# Mutating a minibinder against a Spo0A-domain protein

The target is a Bacillota protein containing the C-terminal domain of the sporulation initiation factor Spo0A. Its binding site is mostly helical: a largely hydrophobic stretch from Asp52 to Pro67, flanked by Ile76, Ile111, Arg112 and Ile115.

Target sequence: MLRAAKGGIITAMHRDFESLHVNVYALLRDLGVSADHTQFFYTAYAVALVADQPLRGLFFAPLVLQPAAQLYCVSISAVRSAVRRTAEEASRGGTLLFADLFPRVADLSAIRFVIRLAAYINSLPSA

Starting binder, 65 residues in four helices: MSAREKFLNFLVEAGLPKLAAKLRELAEQFDDDDEEIDEAFVEIYKQAGSPDELKWFDEQVKKIQ

Predicted structure:
């Protein structure tokens, strides 16, 4: 079970987060998003937070955008804009993966982008 | 009723009224779009799953305060 450390020690939520974070980098690259821009890193951290703690998504600005803003010393608005631009970049990348995750581009928003990517990460088998 | 409000009510009924109150206060300080959250709710909730994750979530939210 991917996040299934519940029967044992709270195992490596910290280490699991680092693994999730690296997996999100790979996912964004697979979607055609460039790691040459800060928006890649803000977005990756936001997705990793939700993959690690999905309930954060119900309180997106305070529990996802704000922590990313604090980590990178920018405003919440800057993080929200970075996520939006990353989603647009992924859309322009034209990958089959993007089409599978976001079949309707009109539904694309910062929160939807983050939540769907986190769900995808959580659906993957862990090695 | 929004998905966020339904979740907060669930927390109260599940015996976590202090967590629900903290999340409500925190949410009022920020500008989330309830319609976007409503659209994502089922996907978020399916990922979360269990009472132990609710307890763990409560502990993490305390760290934000």
């Amino acid at each position: 079970m991917l996040r299934a450390a519940k029967g044992g020690i709270i195992t490596a939520m910290h280490r699991d987060f680092e693994s999730l974070h690296v997996n999100v980098y790979a996912l964004l690259r697979d979607l055609g998003v460039s790691a040459d821009h800060t928006q890649f890193f803000y977005t990756a951290y936001a997705v990793a937070l939700v993959a690690d703690q999905p309930l954060r998504g119900l309180f997106f600005a305070p529990l996802v955008l704000q922590p990313a803003a604090q980590l990178y010393c920018v405003s919440i608005s800057a993080v929200r804009s970075a996520v939006r631009r990353t989603a647009e970049e992924a859309s322009r990348g034209g990958t089959l993966l993007f089409a599978d995750l976001f079949p309707r581009v009109a539904d694309l928003s910062a929160i939807r982008f983050v939540i769907r990517l986190a769900a995808y990460i959580n659906s993957l088998p862990s090695a | 009723m929004s998905a966020r409000e339904k979740f907060l009510n669930f927390l109260v009924e599940a015996g976590l009224p202090k967590l629900a109150a903290k999340l409500r206060e925190l949410a009022e300080q920020f500008d989330d779009d309830d319609e976007e959250i409503d659209e994502a709710f089922v996907e978020i909730y399916k990922q979360a799953g269990s009472p132990d994750e609710l307890k763990w979530f409560d502990e993490q939210v305390k760290k934000i305060q």

All structures and binding effects here are computed, not measured. Each mutant is built from the running best and compared with it. Residues belong to the binder unless marked as the target's.

## Lysine in place of Leu8

Leu8, in the first helix, rests against target Phe59. Can lysine do its job?

The mutation is predicted to impair binding severely, and no reliable pose emerges. A charge probably sits poorly against the aromatic ring.

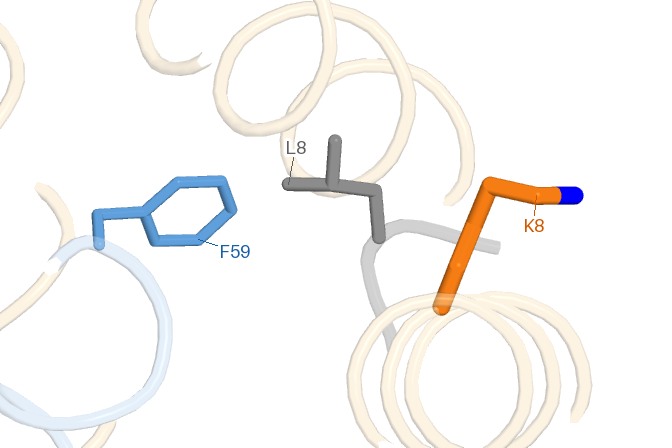
Lysine in place of Leu8 near target Phe59, with the old side chain gray, the new orange and target residues blue. Throughout, dashed lines are the polar contacts of just the one model drawn; the text follows the consensus of the predictions, so the two can differ.

## Tryptophan in place of Arg4, Phe41 and Gln47

Arg4 hydrogen-bonds to target Leu58's backbone and touches target Phe59. Phe41 meets target Leu58, while Gln47 contacts target Pro54 and hydrogen-bonds to target Asn122. What do larger rings bring?

Computed binding goes down sharply, leaving the placement uncertain. Crowding or lost hydrogen bonds could be responsible.

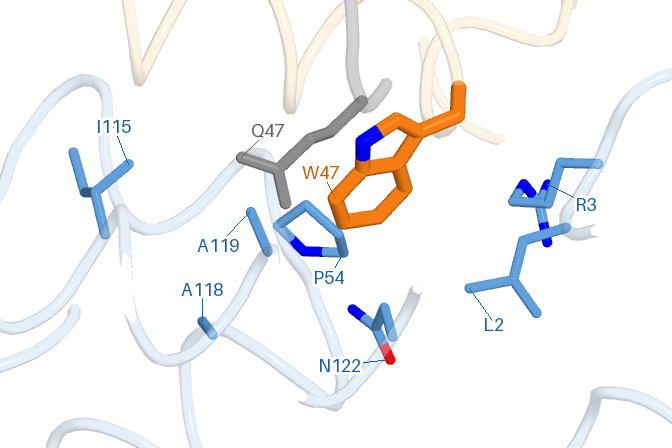
Tryptophan in place of Gln47, near target Pro54 and Asn122.

## Histidine in place of Leu23, isoleucine in place of Ala40, glutamate in place of Gln47

These residues touch target Phe59, Ile115 and Pro54, respectively. How does the combination fare?

It is predicted to destabilize the complex greatly, with no dependable pose. Polar histidine may suit Phe59 badly, though its effect is not isolated.

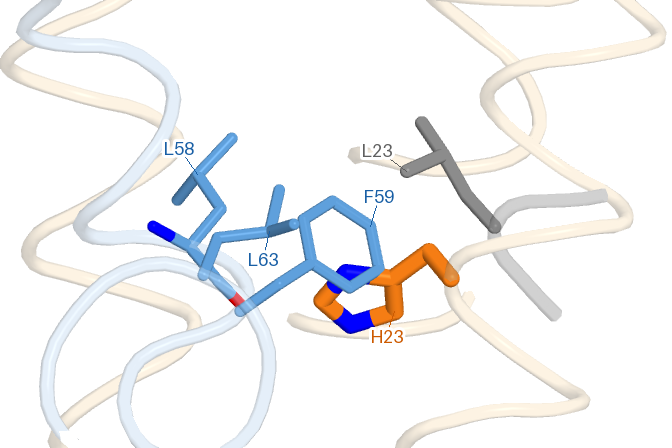
Histidine in place of Leu23, overlaid on the earlier pose near target Phe59.

## Isoleucine in place of Asp32

Loop residue Asp32 hydrogen-bonds to the backbone of target Phe60 and Ala61. What happens when it turns hydrophobic?

Affinity is expected to fall steeply, and the binder cannot be placed with confidence. Isoleucine's side chain accepts no hydrogen bonds, so an anchor is likely lost.

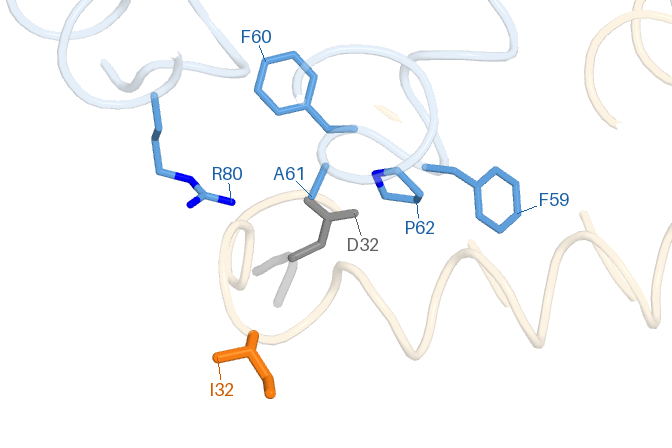
Isoleucine in place of Asp32, overlaid on the earlier pose near target Phe60 and Ala61.

## Asparagine in place of Val61

Val61, in the fourth helix, only grazes target Leu63. Does its identity matter?

The change is computed to be highly unfavorable and yields no trustworthy pose. So light a contact hardly explains this; asparagine may weaken the helix.

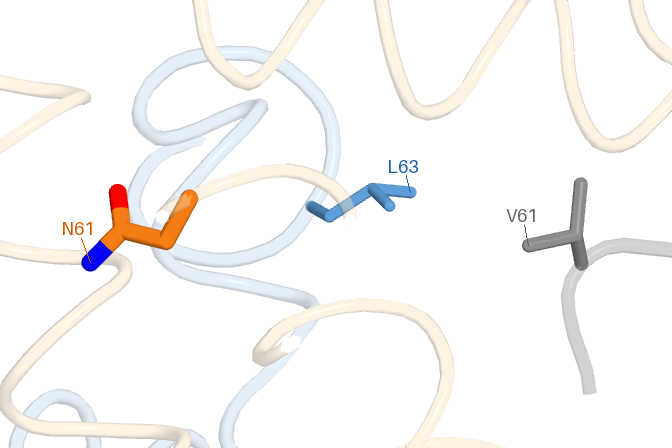
Asparagine in place of Val61, overlaid on the earlier pose near target Leu63.

## Phenylalanine in place of Leu23

Leu23 leans on target Phe59 from the second helix. How does ring meet ring?

Computed binding drops far, and the pose is unresolved. Together with the histidine mutant, this suggests that flexible leucine fits better than a rigid ring.

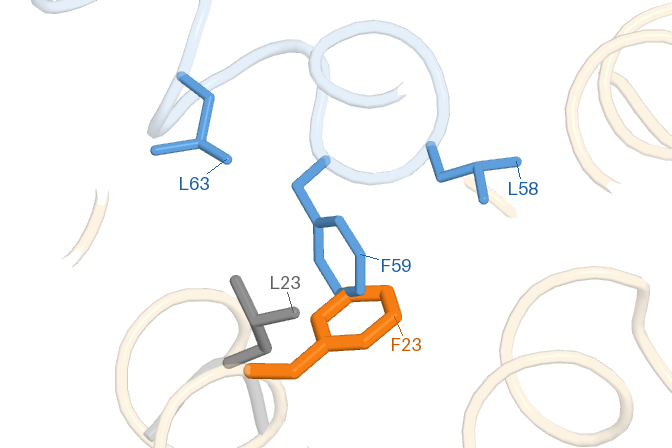
Phenylalanine in place of Leu23, overlaid on the earlier pose near target Phe59.

## Tryptophan in place of Phe30

Phe30 lies against target Pro62, Gln66 and Ile76. What does a wider ring do?

It is predicted to impair binding heavily, with no convincing arrangement. The fused rings may be too broad for this spot.

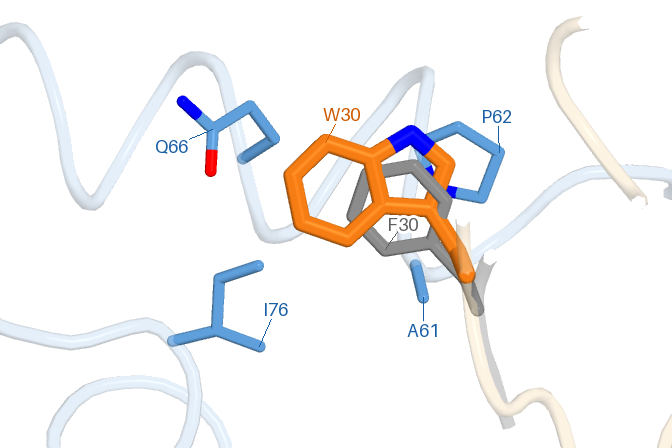
Tryptophan in place of Phe30, near target Pro62, Gln66 and Ile76.

## Tyrosine in place of Phe57

Phe57 nestles among target Leu55, Arg56 and Leu63. What difference does a hydroxyl make?

This is expected to reduce affinity greatly, and no firm pose results. Burying a polar group among leucines is probably costly.

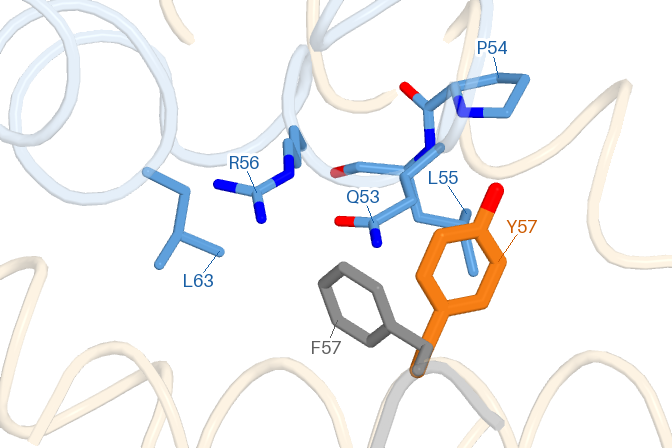
Tyrosine in place of Phe57, overlaid on the earlier pose near target Leu55 and Leu63.

## Tyrosine in place of Ala48 and Phe57, glutamine in place of Glu53

Ala48, like Phe57, touches target Leu55; Glu53 has no lasting contact. How does Tyr57 behave in company?

Computed binding goes down relative to the running best. In a shifted pose, Tyr57 hydrogen-bonds to target Leu55's backbone, Gln53 touches that leucine and Tyr48 has no steady partner. The bond may partly offset the hydroxyl's cost.

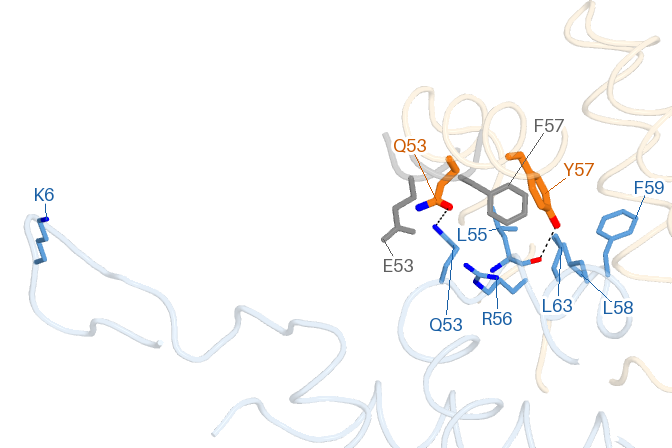
Tyrosine in place of Phe57 and glutamine in place of Glu53, near target Leu55.

## Methionine in place of Asp32, tyrosine in place of Ile37, aspartate in place of Glu43

Asp32 bonds to the target backbone, Ile37 touches target Leu58, and Glu43 touches target Ala119. Where does this trio lead?

The complex is predicted to be strongly destabilized, its pose uncertain. Losing Asp32's hydrogen bonds again is a plausible contributor.

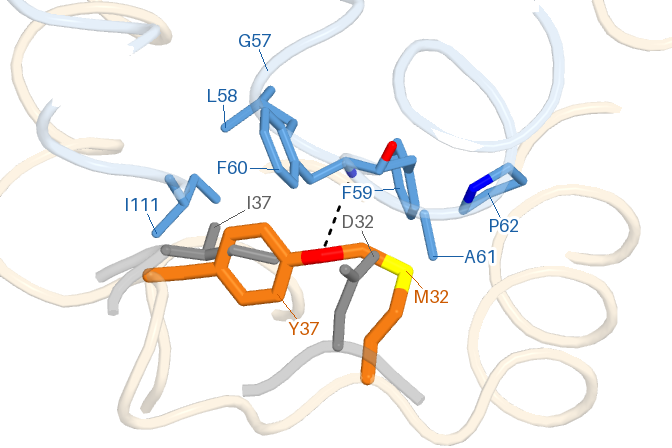
Methionine in place of Asp32 and tyrosine in place of Ile37, near target Leu58 and Ala61.

## Alanine in place of Ile44

Ile44, in the third helix, contacts target Leu55, Gly57, Leu58 and Ile115. What follows from trimming it?

The mutation is predicted to improve binding, and this mutant becomes the running best. Ala44 makes no steady contact, but the binder shifts: Asp38 forms a salt bridge with target Arg112, and Phe41 reaches target Ile115. Isoleucine's bulk may have blocked a better overall fit.

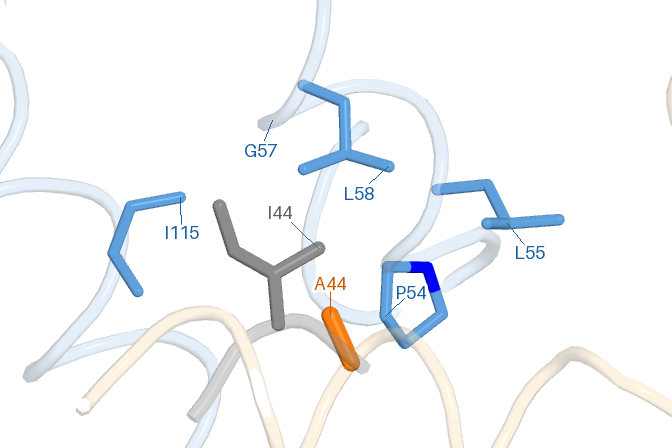
Alanine in place of Ile44, near target Leu55, Leu58 and Ile115.

## Aspartate in place of Glu36

Loop residue Glu36 now just brushes target Arg112. What does a shorter acid change?

It is computed to be unfavorable. Asp36 rests on target Ile111, and Asp38's salt bridge disappears, perhaps without compensation.

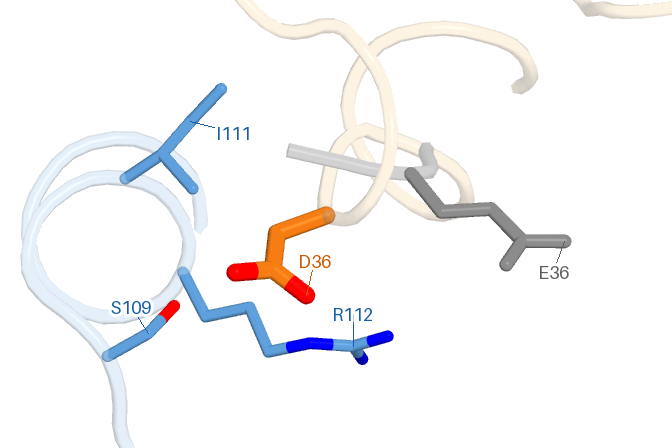
Aspartate in place of Glu36, near target Ile111 and Arg112.

## Tryptophan in place of Phe7, tyrosine in place of Leu8, glutamine in place of Asp38

Phe7 touches target Leu55, Leu58 and Phe59, Leu8 shares that phenylalanine, and Asp38 pairs with target Arg112. How are these replacements received?

Expected affinity plunges, with no credible pose. Crowding around target Phe59 and the lost charge could each contribute.

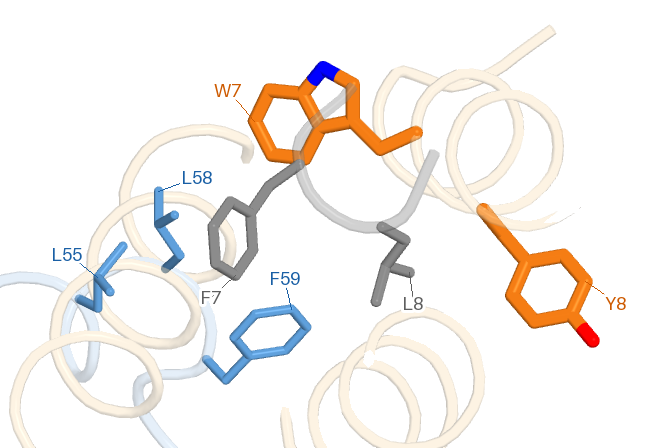
Tryptophan in place of Phe7 and tyrosine in place of Leu8, overlaid on the earlier pose near target Phe59.

## Aspartate in place of Phe30, phenylalanine in place of Ala44, leucine in place of Lys63

Of these, only Phe30 steadily touches the target, at Pro62, Gln66 and Ile76. What results?

Computed binding falls a long way. The pose shifts, Asp30 meets only target Ala61, and neither Phe44 nor Leu63 finds a lasting partner. Removing the ring is a likely cause, though not isolated.

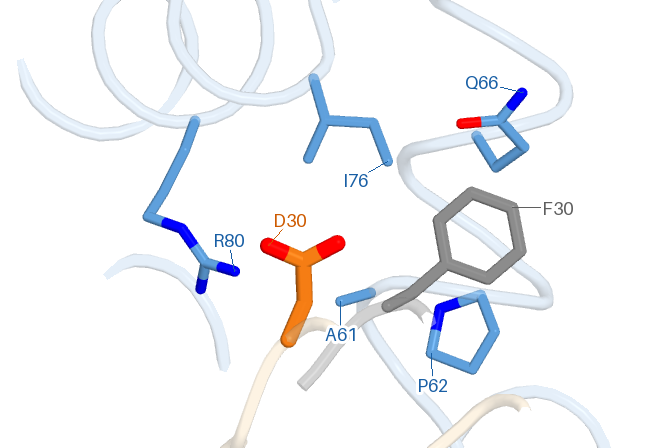
Aspartate in place of Phe30, near target Ala61 and Pro62.

## Tyrosine in place of Arg4, arginine in place of Glu35, phenylalanine in place of Leu54

Arg4 bonds to target Leu58's backbone, Glu35 touches target Ile111, and Leu54 skims target Leu55. What is the joint effect?

It is computed to be very unfavorable, and the placement is unreliable. Arg4's hydrogen bond may be missed, or target Arg112 may repel Arg35.

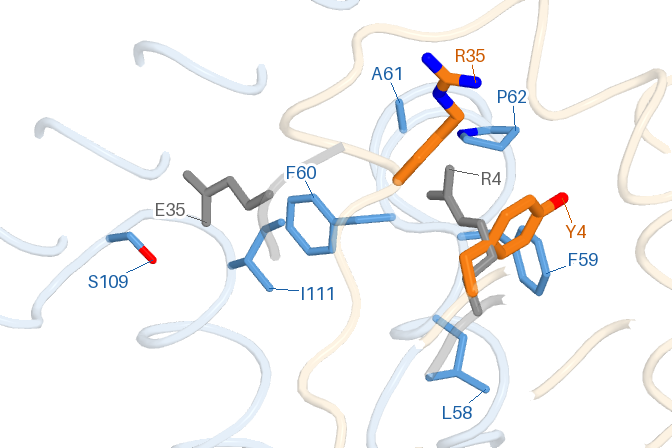
Tyrosine in place of Arg4 and arginine in place of Glu35, overlaid on the earlier pose near target Leu58 and Ile111.

## Phenylalanine in place of Trp56

Trp56 now contacts target Ile10, His14 and Gln53, hydrogen-bonding to the histidine. How does a smaller ring compare?

The swap is predicted to impair binding badly. Phe56 keeps only target Gln53, probably because it has less reach and no hydrogen-bond donor.

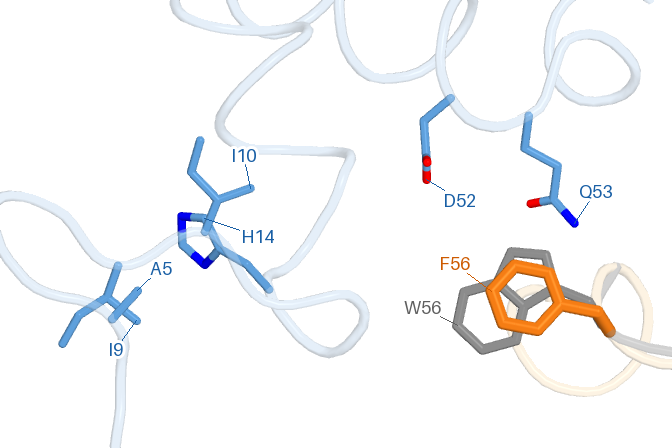
Phenylalanine in place of Trp56, near target Ile10, His14 and Gln53.

## Tyrosine in place of Phe7

Phe7 sits against target Leu55, Leu58 and Phe59. What does a hydroxyl do here?

It is expected to reduce affinity. Tyr7 keeps those neighbors, but the pose shifts and Asp38's salt bridge breaks. The nonpolar patch may accommodate the hydroxyl poorly.

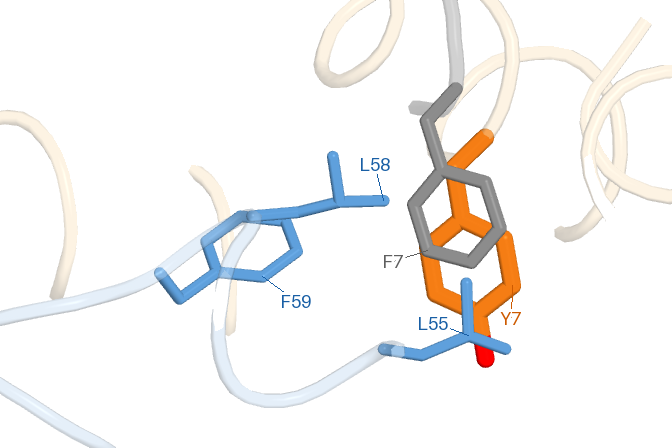
Tyrosine in place of Phe7, near target Leu55, Leu58 and Phe59.

## Tyrosine in place of Phe7, glutamine in place of Leu26, lysine in place of Asp38

Phe7 covers that same patch, Leu26 touches target Pro62, and Asp38 pairs with target Arg112. How do the changes combine?

They are predicted to destabilize the complex severely, leaving no clear pose. Beyond Tyr7's cost, Lys38 may repel the arginine and Gln26 may weaken hydrophobic packing.

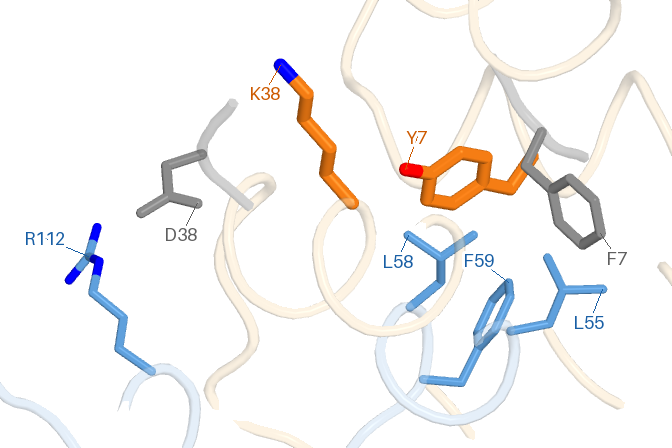
Tyrosine in place of Phe7 and lysine in place of Asp38, overlaid on the earlier pose near target Phe59 and Arg112.

## Tyrosine in place of Phe30, aspartate in place of Glu36, arginine in place of Trp56

Phe30 contacts target Pro62, Gln66 and Ile76, Glu36 brushes target Arg112, and Trp56 meets target Ile10, His14 and Gln53. What comes of changing them together?

Computed binding goes up, and all three mutations are kept. Tyr30 retains its partners, and Asp36 makes a backbone hydrogen bond with target Arg112, although Asp38's salt bridge is lost. Arg56 still touches target Gln53 and gains both a salt bridge with target Asp52 and a hydrogen bond to its backbone. That pairing may drive the gain, but no mutant isolates it, and Asp36 alone was computed to be unfavorable.

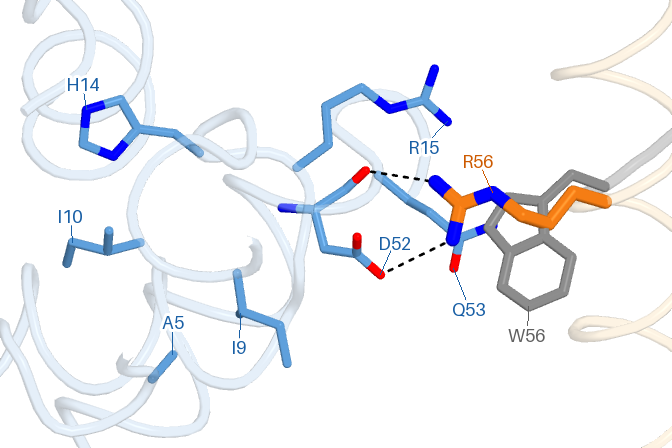
Arginine in place of Trp56, near target Asp52 and Gln53.

## What this target wants

This last mutant, carrying Tyr30, Asp36, Ala44 and Arg56, is the overall best. It is predicted to bind far better than the start, with a confidently modelled interface.

Final sequence: MSAREKFLNFLVEAGLPKLAAKLRELAEQYDDDDEDIDEAFVEAYKQAGSPDELKRFDEQVKKIQ

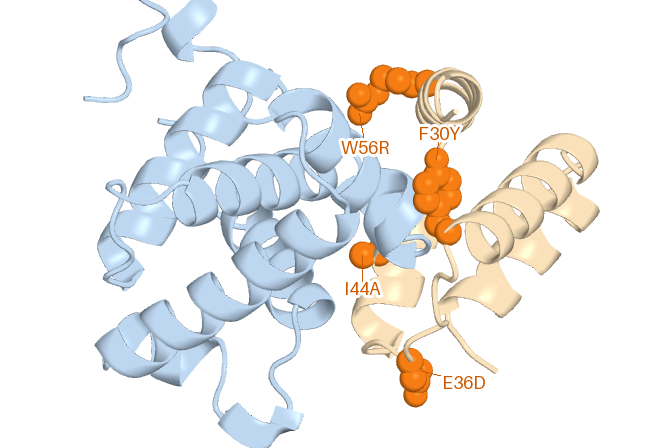
The final complex, with the target pale blue, the binder pale orange and the mutated side chains as orange spheres.

The predictions favor close hydrophobic packing on target Leu55, Leu58, Phe59 and Leu63, with phenylalanine at binder positions 7 and 57, leucine at 8 and 23, and valine at 61. Position 30 suits phenylalanine or tyrosine against target Pro62, while small alanine at 44 appears to let the binder settle.

They also favor polar anchors: Arg4 and Asp32 bonding to the target backbone and, in the final combination, Arg56 facing target Asp52. They argue against charges or larger rings around target Phe59, hydroxyls at 7 and 57, tryptophan at 30, a hydrophobic side chain at 32, and phenylalanine at 56.